Researcher: The target is a PLAT domain-containing protein from Acetivibrio straminisolvens: MDNFINRDEGLGICRLQVVIKTSNDLWSGTDDNVYMEIKFDDGEHKVYLNTDWHNDFERGDVDTFNINLPRRVQKSSIKSFEFYKKGSDDWKIEWIKISDIETGEVLCYEQGINRKLNLSGERVVISSGYWNDPV

The starting nanobody, numbered sequentially along its chain, is: QVQLVESGGGLVQAGGSLRLSCAASGFISSNSETHWYRQAPGKEREWVAAIDYSGGSTHYADSVKGRFTISRDNAKNTVYLQMNSLKPEDTAVYYCNVLVIDRDKNIDDYWGQGTQVTVSS

Predicted complex (target, then binder):
Amino acid sequence: MDNFINRDEGLGICRLQVVIKTSNDLWSGTDDNVYMEIKFDDGEHKVYLNTDWHNDFERGDVDTFNINLPRRVQKSSIKSFEFYKKGSDDWKIEWIKISDIETGEVLCYEQGINRKLNLSGERVVISSGYWNDPV
Amino acid sequence: QVQLVESGGGLVQAGGSLRLSCAASGFISSNSETHWYRQAPGKEREWVAAIDYSGGSTHYADSVKGRFTISRDNAKNTVYLQMNSLKPEDTAVYYCNVLVIDRDKNIDDYWGQGTQVTVSS
């Protein structure tokens, strides 16, 4: 549904910093394409997580992605950040941190994930319910 | 707006080969990726292979590595999937998917209607 903060100056989110730590464990990195999907109440938005000319997600790497969204969105409209890759390589994520670049607010910081993704379509999901009491 | 048409599917005996084509109409920017997916009856859609616009970066699912080769001919605006040593478990509808990636890494994606591949034993 519509987002009432489309033109708000300093309100809502349009610039995200996503920081991902790939595990130091053997075979943890990947050359596969990695994506982030932002799920909203009434839609979704997909972002490619890659830097030009860099081998992202090497074993033990901390990779930083600064993302400019096409529109400003309210924090409350975001249901989840979902991370996945294409291809058959293993990828083991240790932690993910997502921040609003403009305010410096840490939106979520998921530590100790240590989850291996080795099949197309598997996802690490960080839902907005994590920030609120689920009950 | 991009329209994708897959072709080249059919019936083939195990051990045989097929070459699928994904022909695009409309403009495809140089910052794009093309993927093949497949979906067998009653199963979830499965990623198969990917190629970047230049053709320099290719990726494959483990189940097809060494048997399938993805390639492209940008003059024909077409991506190919060469499938060799086909097995009954390769039977599926194969879909072409193009991701158009803008300067901010935001993605618009497009899908074809699919082409049936049937591998008989």

Modeller: All structures and changes in binding here are predictions, not measurements.

Researcher: What does N106F do? This CDR3 asparagine packs against the target's H45 and hydrogen-bonds to both H45 and the backbone of N68.

Modeller: It scores below the starting design, with no reliable placement on the target. Phenylalanine cannot make those side-chain hydrogen bonds, and its ring may fit poorly here. The start remains the working design.

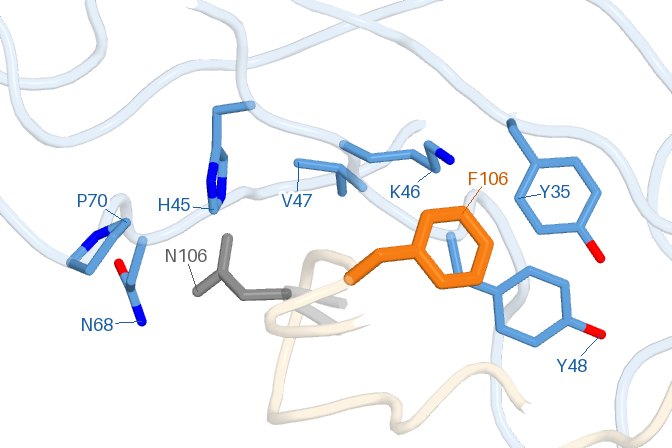
N106F near the target's H45, N68 and P70, with the old side chain gray, the new one orange and target residues blue. The close-ups each come from a single predicted structure, whose polar contacts are dashed; the text counts only contacts that most of the models share.

Researcher: What about L99F, K105G, I107L and D109S together in CDR3? L99 rests on the target's Y35, and K105 lies against Y48, pairing with its backbone. I107 contacts Y35, K46, V47 and Y48 and pairs with K46's backbone, while D109 forms a salt bridge to K46.

Modeller: The combination is expected to hurt and is dropped. Its binding position is uncertain. It removes a charge pair and reshapes the packing along a target strand, but no single change can be blamed.

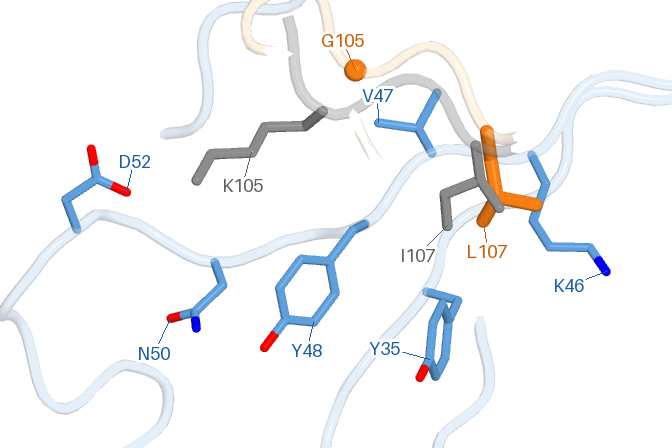
I107L and K105G beside the target's K46, V47 and Y48.

Researcher: And D109E alone, lengthening the acid that pairs with the target's K46?

Modeller: The modelled interface improves, and this becomes the working design. E109 forms salt bridges with both K46 and K86, probably because the extra methylene puts both lysines within reach. The binder's N97 and L99 also gain contact with K86, while W47 loses it and N106 loses its bond to the target's N68.

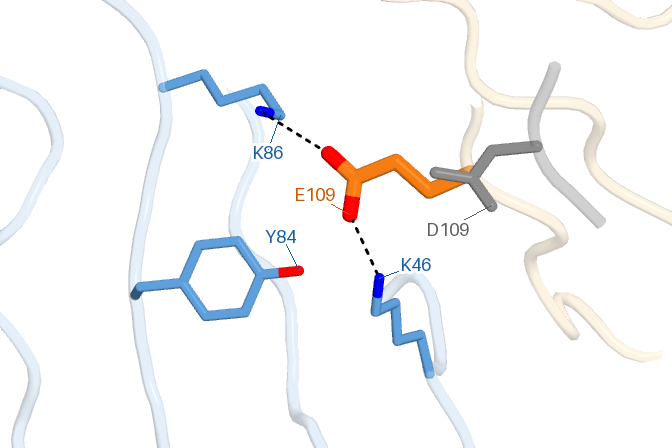
D109E with the target's K46, Y84 and K86.

Researcher: Next come E33Q, D104N, K105G and N106F. In CDR1, E33 hydrogen-bonds to the target's N33 and Y35. D104 only grazes N68, and N106 still bonds to H45. Besides holding Y48, K105 now bonds to the target's N50 backbone and forms a salt bridge with its D52.

Modeller: This variant scores far below the working design and has no dependable pose. N106F was already unfavorable alone, and glycine may loosen the loop where it pairs with the target, though their contributions cannot be separated.

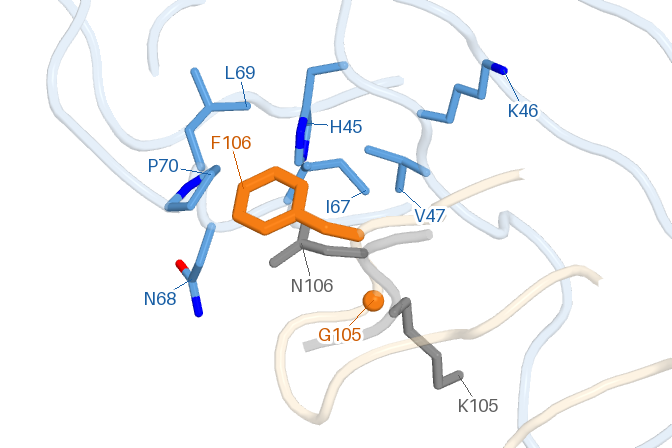
N106F and K105G near the target's H45, V47, N68 and P70.

Researcher: How does N106L fare, replacing the asparagine that touches and hydrogen-bonds to the target's H45?

Modeller: By the model, it is much less likely to bind, and its placement is unresolved. Leucine is similar in size but nonpolar, so the H45 bond may matter in this particular design. The working design keeps N106.

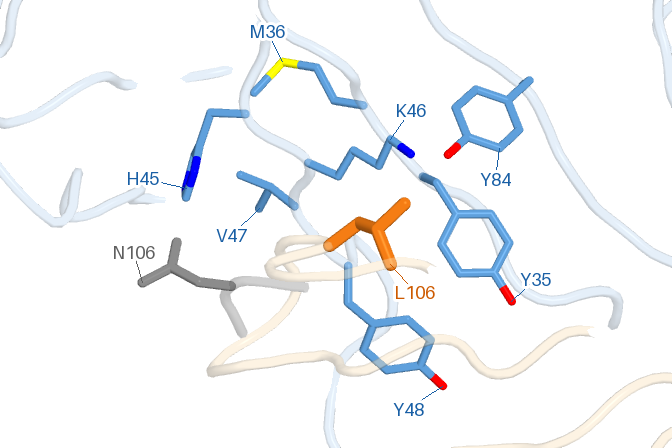
N106L beside the target's H45, K46 and V47.

Researcher: Take D104E with I107A. D104 hardly reaches the target's N68, whereas I107 sits against Y35 and the stretch from K46 to Y48.

Modeller: The pair is computed to be strongly unfavorable, with no trustworthy pose. Alanine can still pair through its backbone but fills little of isoleucine's space. Lost hydrophobic packing is the likelier cause, although D104E may contribute.

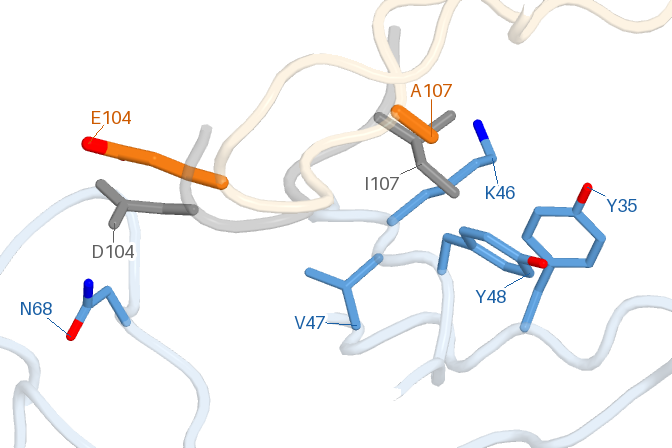
I107A and D104E with the target's Y35, K46, Y48 and N68.

Researcher: What about N106S and E109R? N106 bonds to the target's H45, and E109 bridges its K46 and K86.

Modeller: The modelled interface deteriorates sharply, leaving the nanobody's position in doubt. Arginine brings positive charge toward two lysines, plausibly turning attraction into repulsion. The shorter serine may also miss H45.

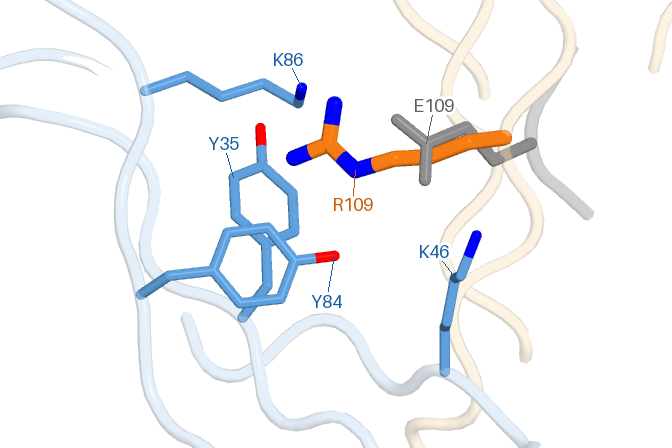
E109R facing the target's K46 and K86.

Researcher: In CDR2, the binder's D52 and Y53 make no lasting contact with the target. What happens with D52E and Y53A?

Modeller: Together they score above the working design and are carried forward. E52 hydrogen-bonds to the target's N33, while A53 stays out of contact. The longer acid's reach may explain the gain, but removing the tyrosine could also matter.

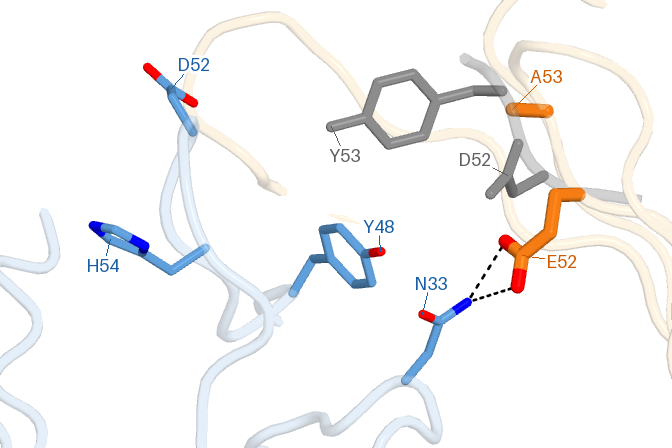
The binder's D52E and Y53A near the target's N33, Y48 and H54.

Researcher: Then L99R with I107A? L99 lies against the target's Y35 and K86, and I107 covers Y35, K46, V47 and Y48.

Modeller: These are expected to hurt badly, and no convincing pose emerges. Both remove hydrophobic packing around Y35, and arginine adds positive charge near K86. I107A has again appeared in an unfavorable pair, which is suggestive without isolating it.

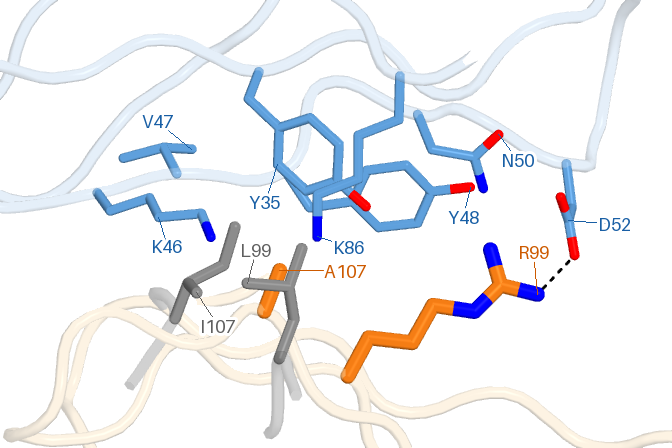
I107A and L99R with the target's Y35, K46, Y48 and K86.

Researcher: How about E33A and I101L? The binder's E33 bonds to the target's N33 and Y35, and I101 in CDR3 leans on Y48.

Modeller: The variant falls far below the working design, with an uncertain binding position. Alanine cannot supply those hydrogen bonds, and leucine's different branching may suit Y48 less well. Either could be responsible.

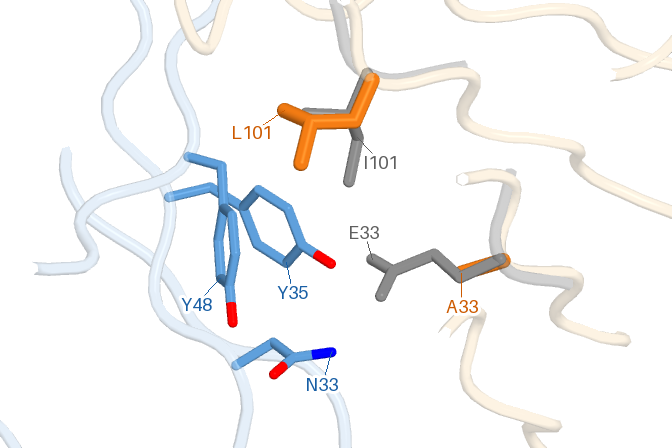
I101L and E33A beside the target's N33, Y35 and Y48.

Researcher: Suppose E33Q comes with K105N. E33 has those same bonds to the target's N33 and Y35. K105 packs against Y48 and bonds to the backbones of Y48 and N50.

Modeller: This variant is more likely to bind, by the model, and becomes the working design. Q33 keeps the bond to Y35 but loses N33, and N105 preserves the lysine's contacts. The binder's H35 gains a bond to the target's Y35, while D104 and N106 renew their contacts with N68. Neither original charge seems essential, and the gain may come from the neighbors settling more closely.

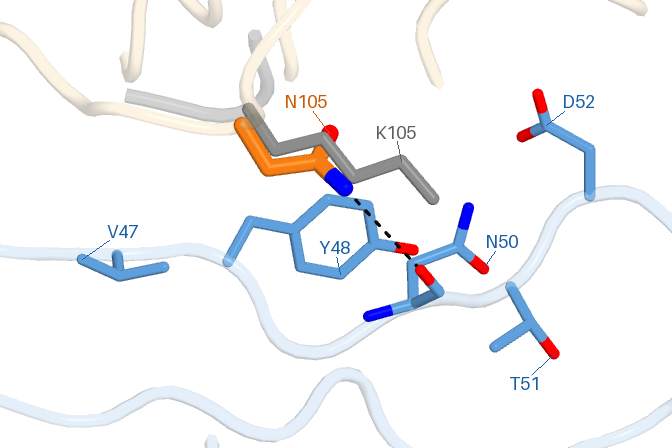
K105N near the target's Y48, N50 and D52.

Researcher: What of E52D, S57N, D104N and N106L? E52 bonds to the target's N33, and S57 in CDR2 has no stable contact. D104 rests on N68, while N106 bonds to H45 and the N68 backbone.

Modeller: The set is computed to be favorable, so all four changes enter the working design. The binder's D52 and N57 pack against the target's W53, and N57 hydrogen-bonds to H54. Q33 also reaches W53 and Y48. L106 now rests on P70, N104 only brushes N68, and E109 loses some packing against K46 but keeps its salt bridges.

N106L was strongly unfavorable alone in an earlier design, so context seems to matter. The new grip around W53 may offset the lost polar contacts, or leucine may now sit better against the nonpolar proline.

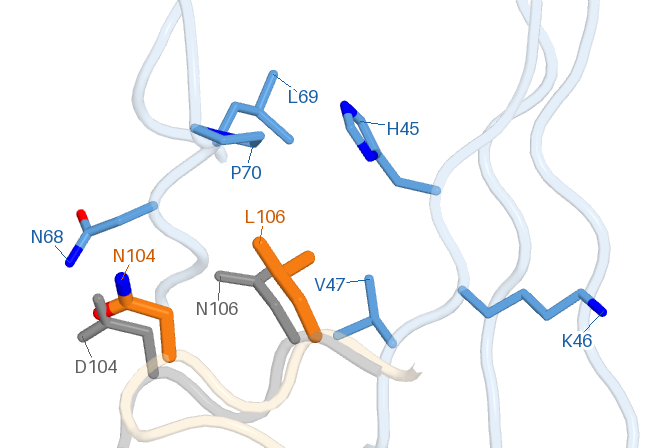
N106L and D104N with the target's H45, N68 and P70.

Researcher: And D52Y with T58Y, both in CDR2? The binder's D52 packs against the target's W53, which T58 scarcely touches.

Modeller: The modelled interface deteriorates greatly, so neither is kept. Y52 trades W53 for packing and a hydrogen bond with the target's N33, and Y58 finds no steady partner. Q33 also switches to N33, losing W53 and its bond to Y48. In the framework, W47 gains the target's L119, but Y37 loses its bond to S120. The added bulk probably disturbs the fit around W53, at a cost the new contacts do not repay.

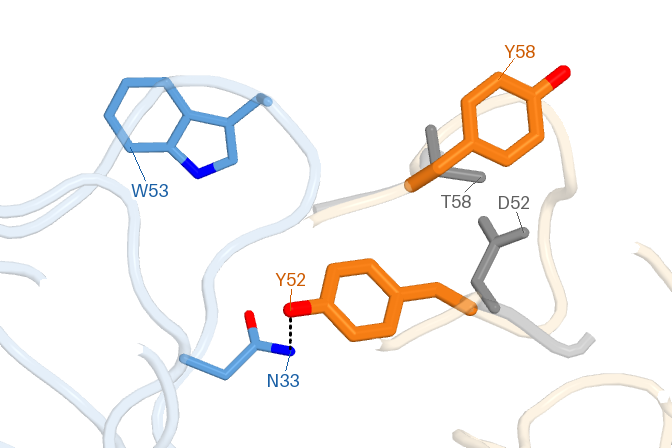
D52Y and T58Y near the target's N33 and W53.

Researcher: Consider H35P, T58Y, N105W and E109D. The binder's H35 bonds to the target's Y35 and touches K86, and T58 skims W53. N105 packs against Y48 and bonds to its backbone, while E109 bridges K46 and K86.

Modeller: They are expected to hurt severely, and the pose is unreliable. Proline could distort the nanobody's strand, tryptophan could crowd Y48, and aspartate previously paired with only one lysine. Their individual effects are unknown.

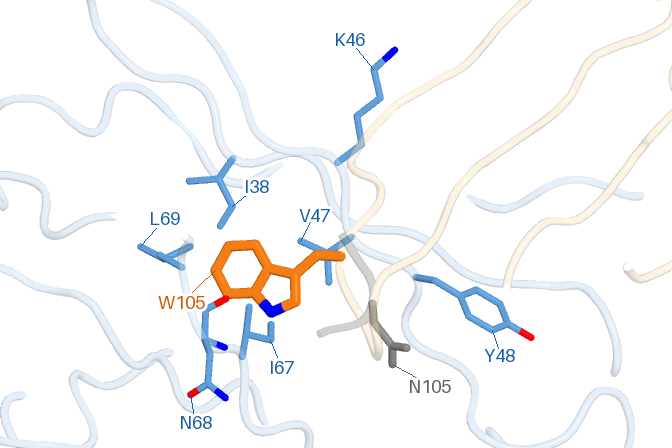
N105W beside the target's V47, Y48 and N68.

Researcher: What about N105T alone? N105 lies against the target's Y48, pairing backbone to backbone and making a further hydrogen bond to that backbone.

Modeller: It scores far below the working design, with no settled position on the target. Threonine branches close to the backbone, unlike lysine or asparagine, and may disturb the loop's pairing with Y48. N105 stays.

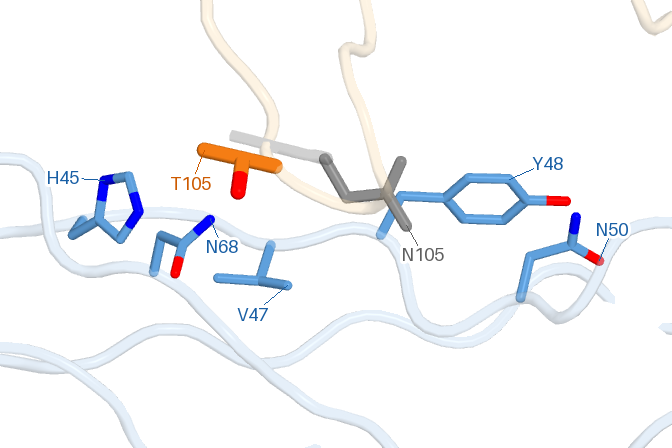
N105T with the target's V47, Y48 and N50.

Researcher: Which design is best overall?

Modeller: The one carrying E33Q, Y53A, S57N, D104N, K105N, N106L and D109E, with position 52 back at aspartate. It scores far above the start, and its predicted interface is confident. Its sequence is: QVQLVESGGGLVQAGGSLRLSCAASGFISSNSQTHWYRQAPGKEREWVAAIDASGGNTHYADSVKGRFTISRDNAKNTVYLQMNSLKPEDTAVYYCNVLVIDRNNLIDEYWGQGTQVTVSS

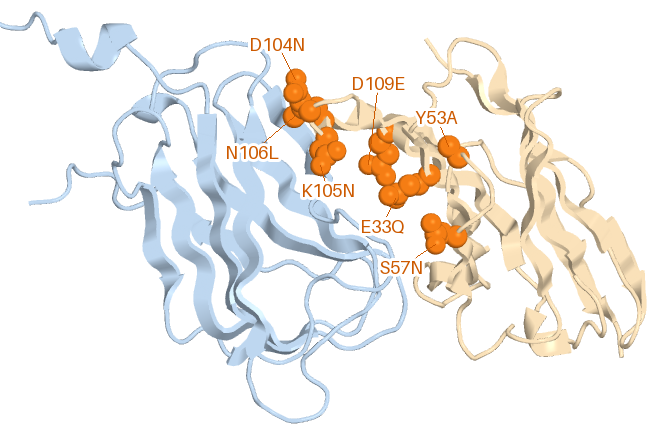
The final complex, with the target pale blue, the binder pale orange and side chains that differ from the start as orange spheres.

Researcher: What does this target want from a binder?

Modeller: The predictions favor a CDR3 that pairs with the target's backbone at K46 and Y48, through binder positions 107 and 105. Asparagine or lysine suits 105, and hydrophobic L99, I101 and I107 cover the target's Y35 and Y48. Glutamate at 109 reaches both target lysines, K46 and K86, with the binder's H35, Y37, W47 and N97 also meeting K86.

They also favor a hydrogen-bonding side chain at binder position 33, and compact D52 and N57 beside the target's W53. Position 106 depends on context, with leucine accepted only alongside other changes.

They disfavor threonine at 105 and phenylalanine at 106. On evidence from combined changes only, they also argue against shrinking 33 or 107, putting positive charge at 99 or 109, and adding bulky rings at 52 and 58.